The target is a DUF3173 domain-containing protein from Lactobacillales, or possibly one domain of it.

Target sequence: MLNHIILNRIVVCIFLWNTKGTDSMYKQIITKQDLMKLGYSDYQSKEIIRQSRIYMIELGNEFYDNRKITAIPLHAIEKVLGFEPQIQEAK

Starting nanobody, numbered sequentially along the chain: EVQLQASGGGLVQAGGSLRLSCAASGSIYDILYTAWYRQSPGKERELVAKSFGNGRSYADSVKGRFTISNDAAKNTVDLQMNSLKPEDTAVYYCNARVLSSSGYSRGVENVWGQGTQVTVSS

A model of the two together, with the target as the first chain:
């Protein structure tokens, strides 16, 4: 039961990514500048990115074990912030 | 350890006002996100208001009536509720994502306060 609920959430996230990929206007990769546009300070934005990289490493994605990586997937940002920021893609 | 304490609930007549307060305590470097949720009997918990950076967002059912605000000096997040309706009756919960010290390094904690009952009589 619990594994099914978790899997359903993952499937919904993948589905939403695919659907938004065809008609999405929201950024799926978040940078420090994006967080500052939401109103976070430079310090807060750097710390959010650092915590998001740690989360990605905990999930097994060793790519993020690199302090120079500053562009973070939306789902990791959401995990850290507790909400999904909706930041428009520039056209 | 970070703790949140919600207060300010009570009984009020329709059309009245209440101010809820959520106080954070513990070793806090920063608060990255705060939110107020509410839950009525037989319904799922719903987001009422959130505050993040300079941003504020509200559920459609409370826009124009509720205002979320911060007091950094007191480490509180308040919810001012005006023009209250019977359908606003619920237990209100505050939630925060807090940057705190936890042992060896900084981390983000997801913290919930205890509920405070708001009852709006017609």
């Amino acid at each position: 039961m619990l594994n099914h609920i978790i899997l359903n959430r993952i499937v919904v996230c993948i589905f939403l990514w695919n659907t938004k990929g065809t008609d999405s206007m929201y950024k799926q990769i978040i940078t420090k500048q994006d967080l500052m546009k939401l109103g976070y300070s430079d310090y807060q934005s750097k710390e959010i990115i650092r915590q998001s990289r740690i989360y990605m490493i905990e999930l097994g994605n060793e790519f993020y074990d690199n302090r120079k990586i500053t562009a973070i997937p939306l789902h990791a940002i959401e995990k850290v912030l507790g909400f999904e920021p909706q930041i428009q893609e520039a056209k | 350890e970070v703790q949140l304490q919600a207060s300010g609930g009570g009984l009020v007549q329709a059309g009245g006002s209440l101010r809820l307060s959520c106080a954070a305590s513990g070793s806090i470097y920063d608060i990255l996100y705060t939110a107020w949720y509410r839950q009525s009997p037989g319904k799922e918990r719903e987001l009422v208001a959130k505050s993040f950076g300079n941003g504020r967002s509200y559920a459609d059912s409370v826009k124009g009536r509720f205002t979320i605000s911060n007091d950094a000096a007191k480490n509180t997040v308040d919810l001012q509720m005006n023009s209250l309706k019977p359908e606003d009756t619920a237990v209100y919960y505050c939630n925060a994502r807090v940057l705190s010290s936890s042992g060896y390094s900084r981390g983000v904690e997801n913290v919930w306060g205890q509920g405070t009952q708001v009852t709006v009589s017609s």

All structures and binding outcomes here are computed predictions, and none comes from an experiment.

With the starting design as the baseline, what does Leu32Asn/Arg97Lys do? Leu32 in CDR1 contacts target Gln44 and Ile48 and makes a backbone hydrogen bond to Tyr40. Arg97 in CDR3 hydrogen-bonds to the target's Lys79 backbone and lies against Leu81 and Gly82.

Result: The variant is computed to be strongly unfavorable, with no reliable binding pose. Asparagine may suit the nonpolar Ile48 poorly, but the two effects cannot be separated.

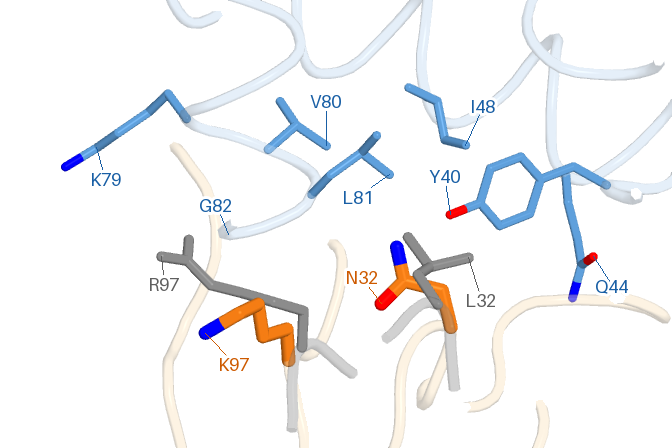
Leu32Asn/Arg97Lys near target Tyr40, Ile48 and Leu81, with old side chains gray, new ones orange and target residues blue. Only one of the repeated predictions is pictured each time, with dashes for its possible hydrogen bonds; some don't hold up in repeat predictions, and the text doesn't count them.

How does Gly55Arg/Arg97Tyr fare? Gly55 in CDR2 only grazes target Leu38, while Arg97 lies along the target's Lys79 to Gly82 stretch.

Result: This variant is predicted to bind more tightly and becomes the baseline. Arg55 hydrogen-bonds to the target's Lys37 backbone and rests on Leu38. Tyr97 gives up the Lys79 bond but covers target Val80, Leu81 and Gly82, a nonpolar surface suited to a ring. Either replacement could be responsible.

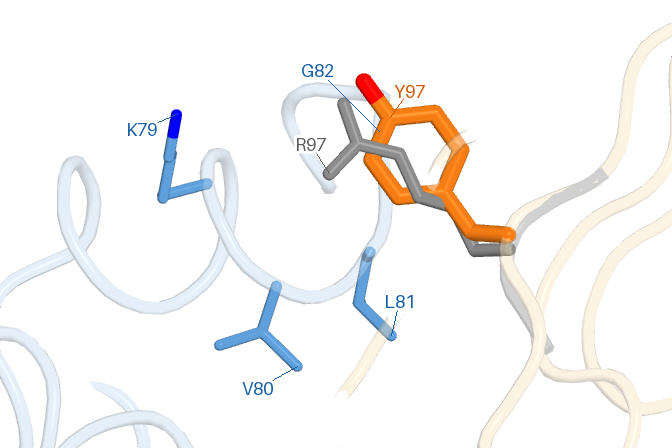
Arg97Tyr beside target Lys79, Val80, Leu81 and Gly82.

What follows from Tyr33Trp/Lys50Glu? Tyr33 in CDR1 touches target Leu81 and Phe83, and Lys50 in CDR2 has no consistent contact.

Result: Predicted binding is much weaker, and the complex cannot be modelled with confidence. The larger ring, the reversed charge or both may be at fault.

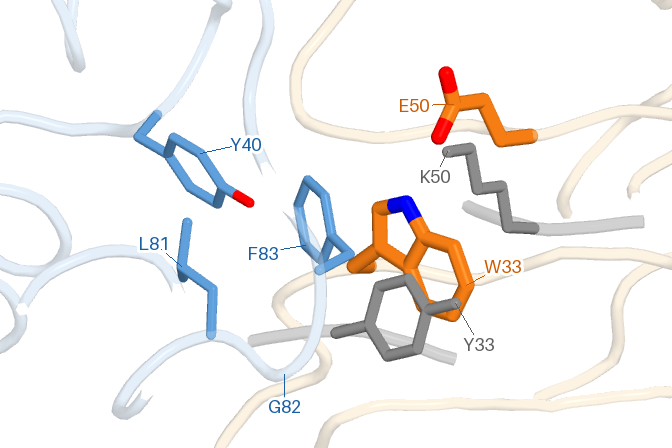
Tyr33Trp/Lys50Glu near target Leu81 and Phe83.

What is the effect of Asn54Arg? Asn54 in CDR2 forms a backbone-to-backbone hydrogen bond with target Leu38 and sits against Gly39.

Result: The replacement is computed to be unfavorable. Arg54 keeps both interactions, so the contacts do not explain the loss.

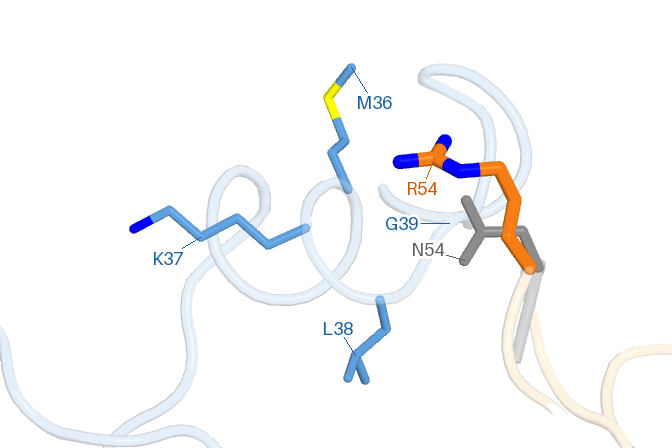
Asn54Arg beside target Lys37, Leu38 and Gly39.

What happens with Arg106Ser? Arg106 in CDR3 forms a salt bridge with target Glu47, a hydrogen bond to Tyr43 and a backbone hydrogen bond to Gln51.

Result: The variant is predicted to bind far more weakly and has no dependable pose. Serine is uncharged and probably too short to reach along this target helix.

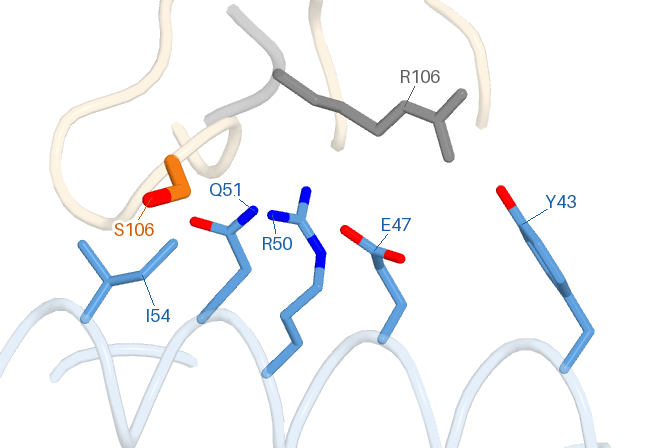
Arg106Ser, overlaid on the baseline pose, with target Tyr43, Glu47 and Gln51.

How does Lys50Gly compare with the baseline? Lys50 makes no lasting contact with the target.

Result: It is computed to be highly unfavorable, leaving the pose uncertain. No lost contact accounts for this, though lysine may support neighboring binder residues, or glycine may loosen the strand.

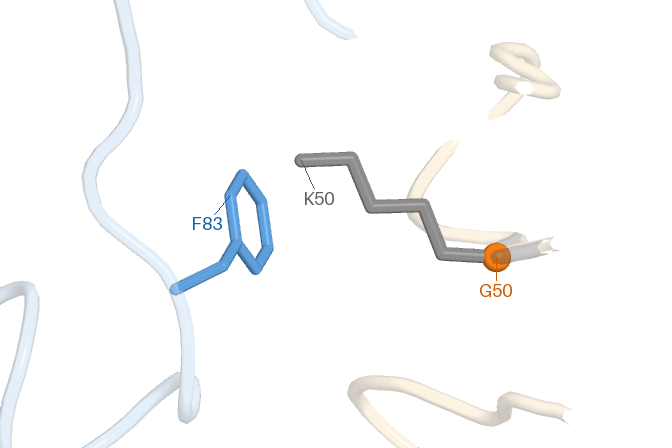
Lys50Gly, overlaid on the baseline pose, near target Phe83.

What does Arg106Lys do? Arg106 engages target Tyr43, Glu47 and Gln51.

Result: Predicted binding is essentially unchanged, and the baseline stays. Lys106 keeps the hydrogen bonds to Tyr43 and Gln51 without the salt bridge. Taken with serine, this suggests that a long, positive side chain matters more than that particular bridge.

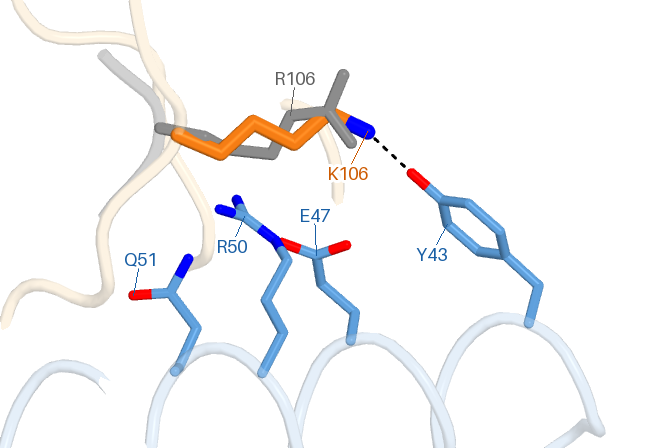
Arg106Lys beside target Tyr43, Glu47 and Gln51.

How does Phe52Arg fare? Phe52 in CDR2 rests against target Phe83.

Result: Much weaker binding is predicted, with no trustworthy pose. The replacement trades an aromatic pairing for a charge on a hydrophobic patch, where it would probably be poorly solvated.

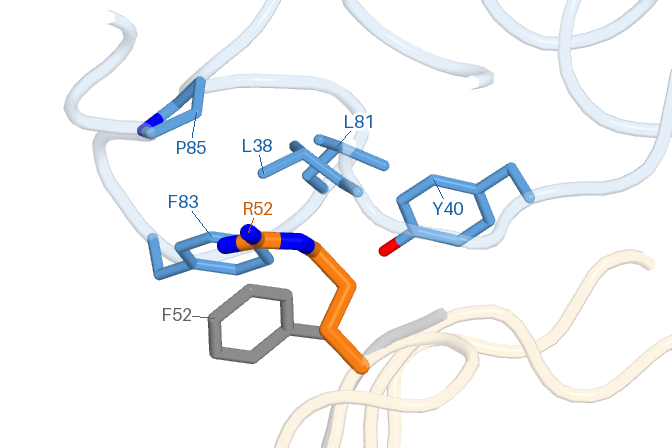
Phe52Arg, overlaid on the baseline pose, near target Tyr40, Leu81 and Phe83.

What follows from Ser105Gly? Ser105 in CDR3 has no regular partner on the target.

Result: The replacement is computed to be neutral and is not kept. Gly105 also stays clear of the target, so the serine side chain seems dispensable.

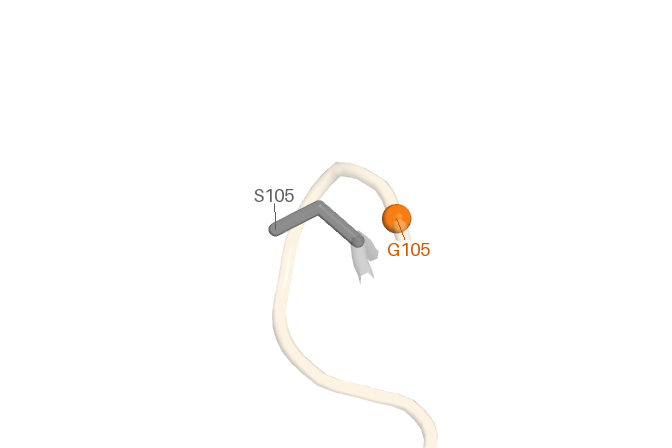
Ser105Gly, with no target residue close enough to draw.

What is the effect of Gly53Leu? Gly53 in CDR2 brushes target Leu38, Gly39 and Tyr40.

Result: This variant is computed to be strongly unfavorable and finds no convincing pose. There is probably no room for leucine where the binder's backbone runs so close to the target loop.

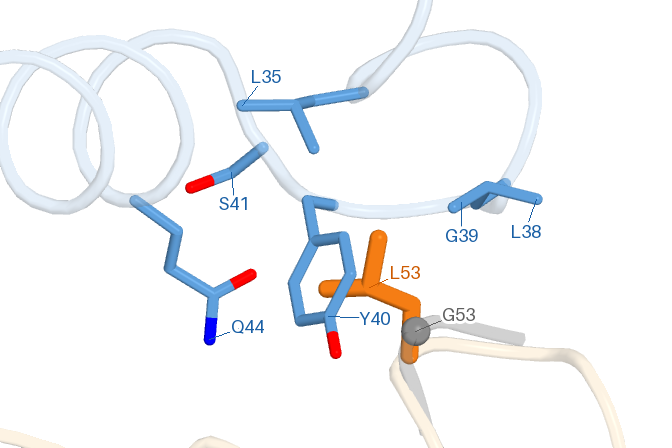
Gly53Leu, overlaid on the baseline pose, with target Leu38, Gly39 and Tyr40.

What happens with Leu32Gln? Leu32 touches target Ile48 and hydrogen-bonds to Tyr40 through its backbone.

Result: The variant is predicted to bind far more weakly, and its placement is unresolved. Glutamine could still offer the backbone bond, so the likelier problem is a polar amide in a nonpolar site fitted to leucine.

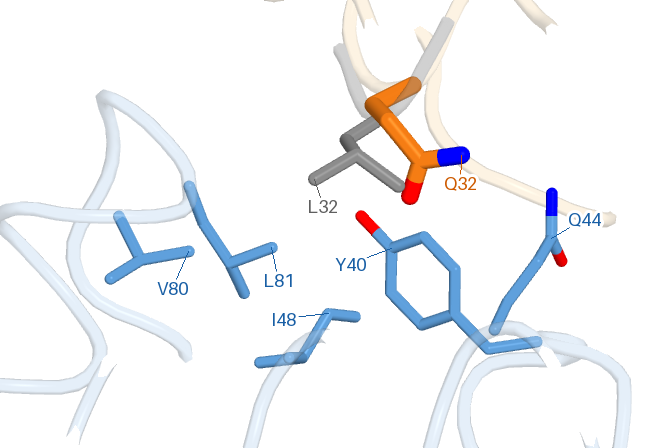
Leu32Gln, overlaid on the baseline pose, near target Tyr40, Ile48 and Leu81.

How does Tyr33Trp/Val108Phe compare with the baseline? Tyr33 contacts target Leu81 and Phe83, and Val108 in CDR3 contacts target Gln51 and Val80.

Result: The pair is computed to be unfavorable. Trp33 keeps the Phe83 contact and hydrogen-bonds to the Leu81 backbone, while Phe108 extends to target Glu47 and Ile48. Elsewhere some contacts form, but Arg55 loses its bond to target Lys37 and Leu99 leaves target Gln51. The added bulk may shift the binder, although neither replacement can be singled out.

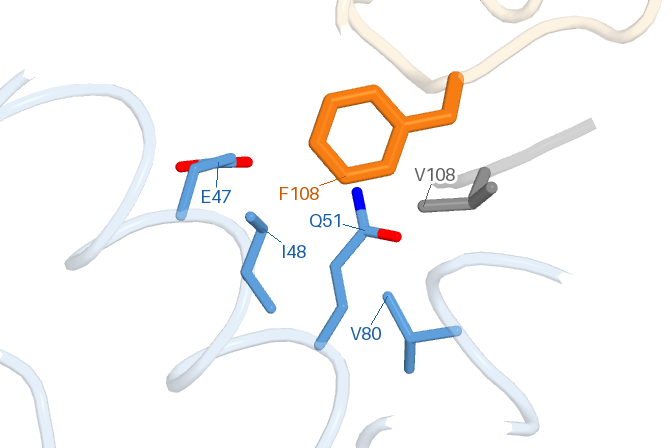
Val108Phe beside target Glu47, Ile48, Gln51 and Val80.

What does Tyr97Arg/Gly107Val do? Tyr97 covers target Val80, Leu81 and Gly82, and Gly107 in CDR3 skims target Gln51.

Result: The variant is predicted to bind about as well, so the baseline stands. Arg97 hydrogen-bonds to the target backbone at Lys79 and Val80 and touches Leu81, while Val107 remains peripheral. Hydrogen bonding may substitute for ring contact here. This hints that Arg55 drove the earlier gain, but Val107 clouds the comparison.

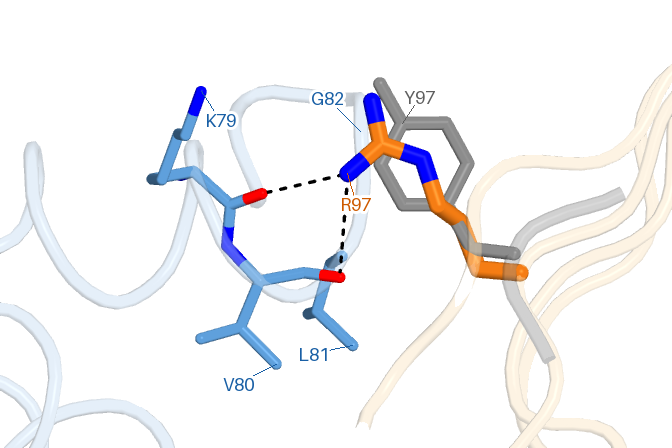
Tyr97Arg beside target Lys79, Val80, Leu81 and Gly82.

How does Leu99Tyr fare? Leu99 in CDR3 lies against target Glu47 and Gln51.

Result: Predicted binding weakens sharply, and no clear pose emerges. A long, rigid ring may not fit where leucine nestles against the helix.

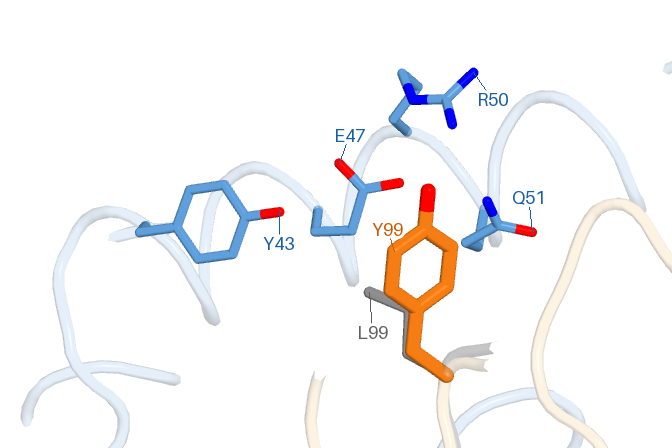
Leu99Tyr, overlaid on the baseline pose, with target Tyr43, Glu47 and Gln51.

What follows from Ile31Ser? Ile31 in CDR1 makes only glancing contact with target Gln44.

Result: The replacement is computed to be highly unfavorable, without a credible pose. So faint a contact cannot explain this. Isoleucine may instead anchor the loop that presents the binder's Asp30 and Leu32.

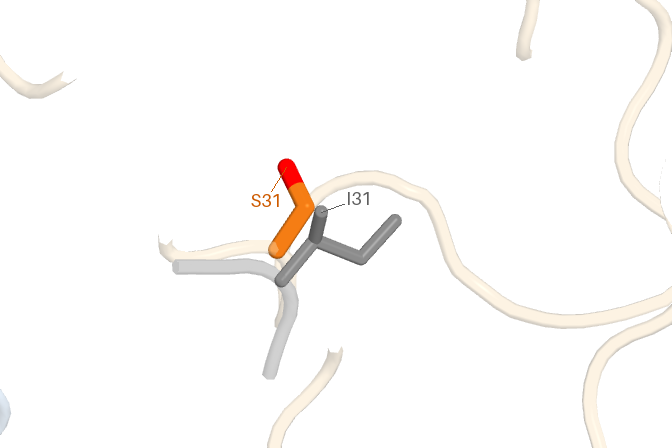
Ile31Ser, with no target residue close enough to draw.

What is the effect of Tyr29Leu? Tyr29 in CDR1 has no consistent contact with the target.

Result: The variant is predicted to bind more tightly and becomes the baseline. Leu29 makes no stable contact either, so the interface offers no explanation. An effect on loop shape is possible.

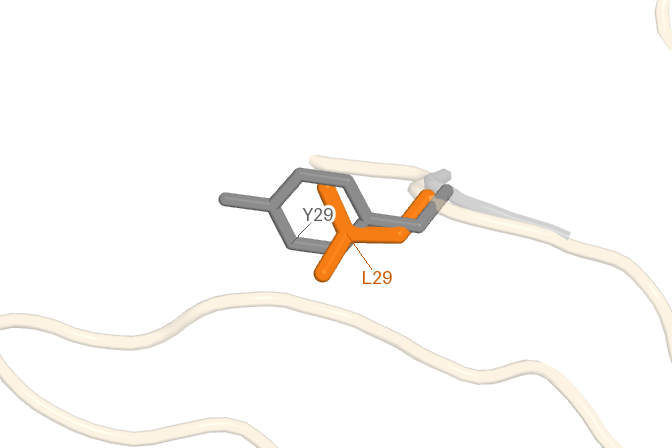
Tyr29Leu, with no target residue close enough to draw.

What happens with Leu32Ile/Tyr97Leu? Leu32 now touches target Ile48 and Leu81 and keeps its backbone bond to Tyr40. Tyr97 lies over target Val80, Leu81 and Gly82.

Result: The pair is computed to be strongly unfavorable, and the pose is no longer reliable. Both new residues are hydrophobic, so shape or reach probably matters at one or both positions.

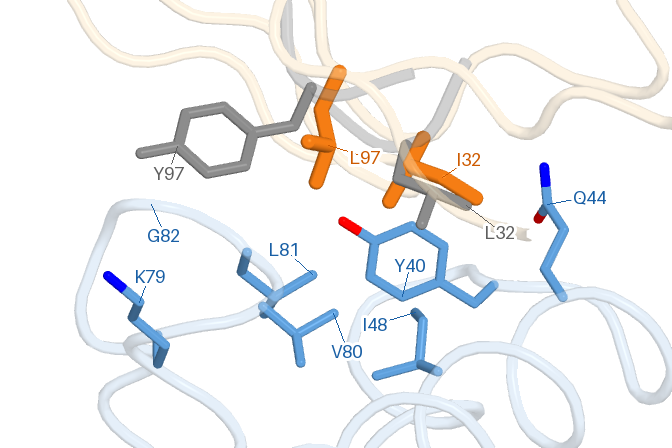
Leu32Ile/Tyr97Leu near target Tyr40, Ile48, Val80 and Leu81.

How does Tyr33Val compare with the baseline? Tyr33 rests on target Leu81 and Phe83.

Result: Tighter binding is predicted, and this variant becomes the baseline. Val33 keeps both contacts, while Lys50 now reaches target Phe83 and Leu32 regains contact with target Gln44. Arg106 lies against target Glu47 but loses its bond to Tyr43. The smaller side chain may let its neighbors settle closer, consistent with the poorer showing of both Trp33 variants.

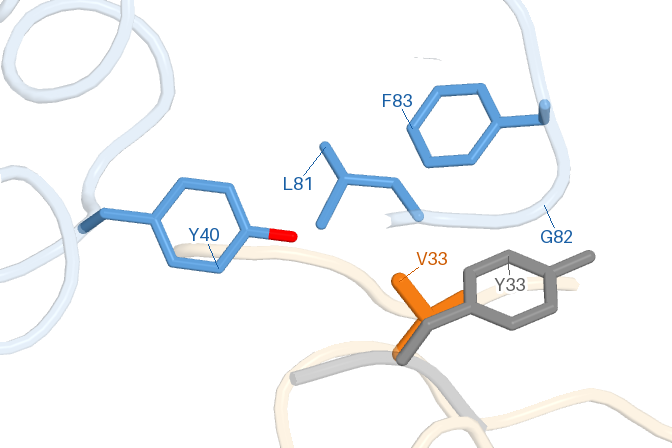
Tyr33Val beside target Tyr40, Leu81 and Phe83.

What does Tyr97Ile/Val108Leu do? Tyr97 contacts target Leu81 and Gly82, and Val108 contacts target Gln51 and Val80.

Result: The variant is predicted to bind more weakly and is set aside. Leu108 keeps valine's partners, but Ile97 reaches only Leu81. Leu32 loses its own contact with Leu81, and Arg106 comes against the like-charged target Arg50. Thinner coverage around Leu81 is a plausible cause, though the replacements are not separated.

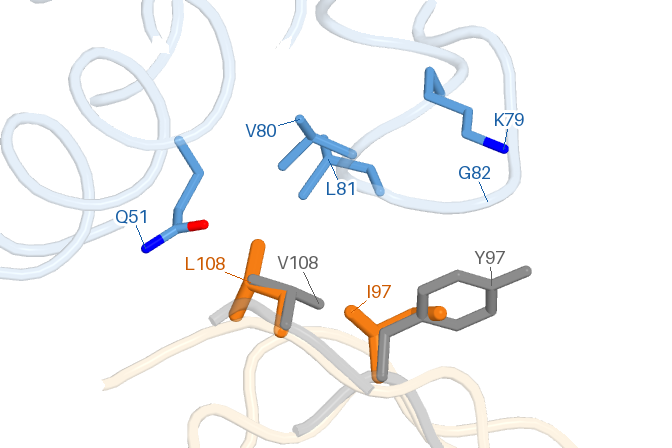
Tyr97Ile/Val108Leu near target Gln51, Val80, Leu81 and Gly82.

The best design carries Tyr29Leu/Tyr33Val/Gly55Arg/Arg97Tyr. It is predicted to bind much more tightly than the starting nanobody, with a confidently modelled interface.

Final sequence: EVQLQASGGGLVQAGGSLRLSCAASGSILDILVTAWYRQSPGKERELVAKSFGNRRSYADSVKGRFTISNDAAKNTVDLQMNSLKPEDTAVYYCNAYVLSSSGYSRGVENVWGQGTQVTVSS

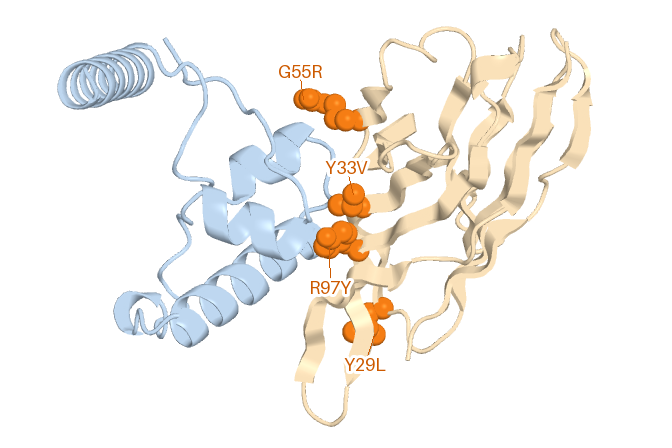
The final complex, with the target pale blue, the binder pale orange and the side chains that differ from the start as orange spheres.

The predictions favor close, nonpolar coverage of target Ile48, Val80, Leu81 and Phe83. On the binder this means leucine at 32, a compact valine at 33, phenylalanine at 52 and valine at 108. Position 97 appears to accept tyrosine, which covers the target surface, or arginine, which hydrogen-bonds to its backbone. Variants with leucine or isoleucine there fare worse, though each carries a second replacement.

Around that patch, the favored design meets target Lys37 to Gly39 with Gly53, Asn54 and Arg55. Along the target's Tyr43 to Gln51 helix, Asp30 hydrogen-bonds to Gln44, Leu99 lies against Glu47 and Gln51, and position 106 takes a long, positive side chain.

The predictions argue against polar or charged replacements at binder positions 32 and 52, added bulk at 53 and 99, arginine at 54 and a short side chain at 106. They also favor Leu29, Ile31 and Lys50, which touch the target little or not at all and may act by holding the binding surface in shape.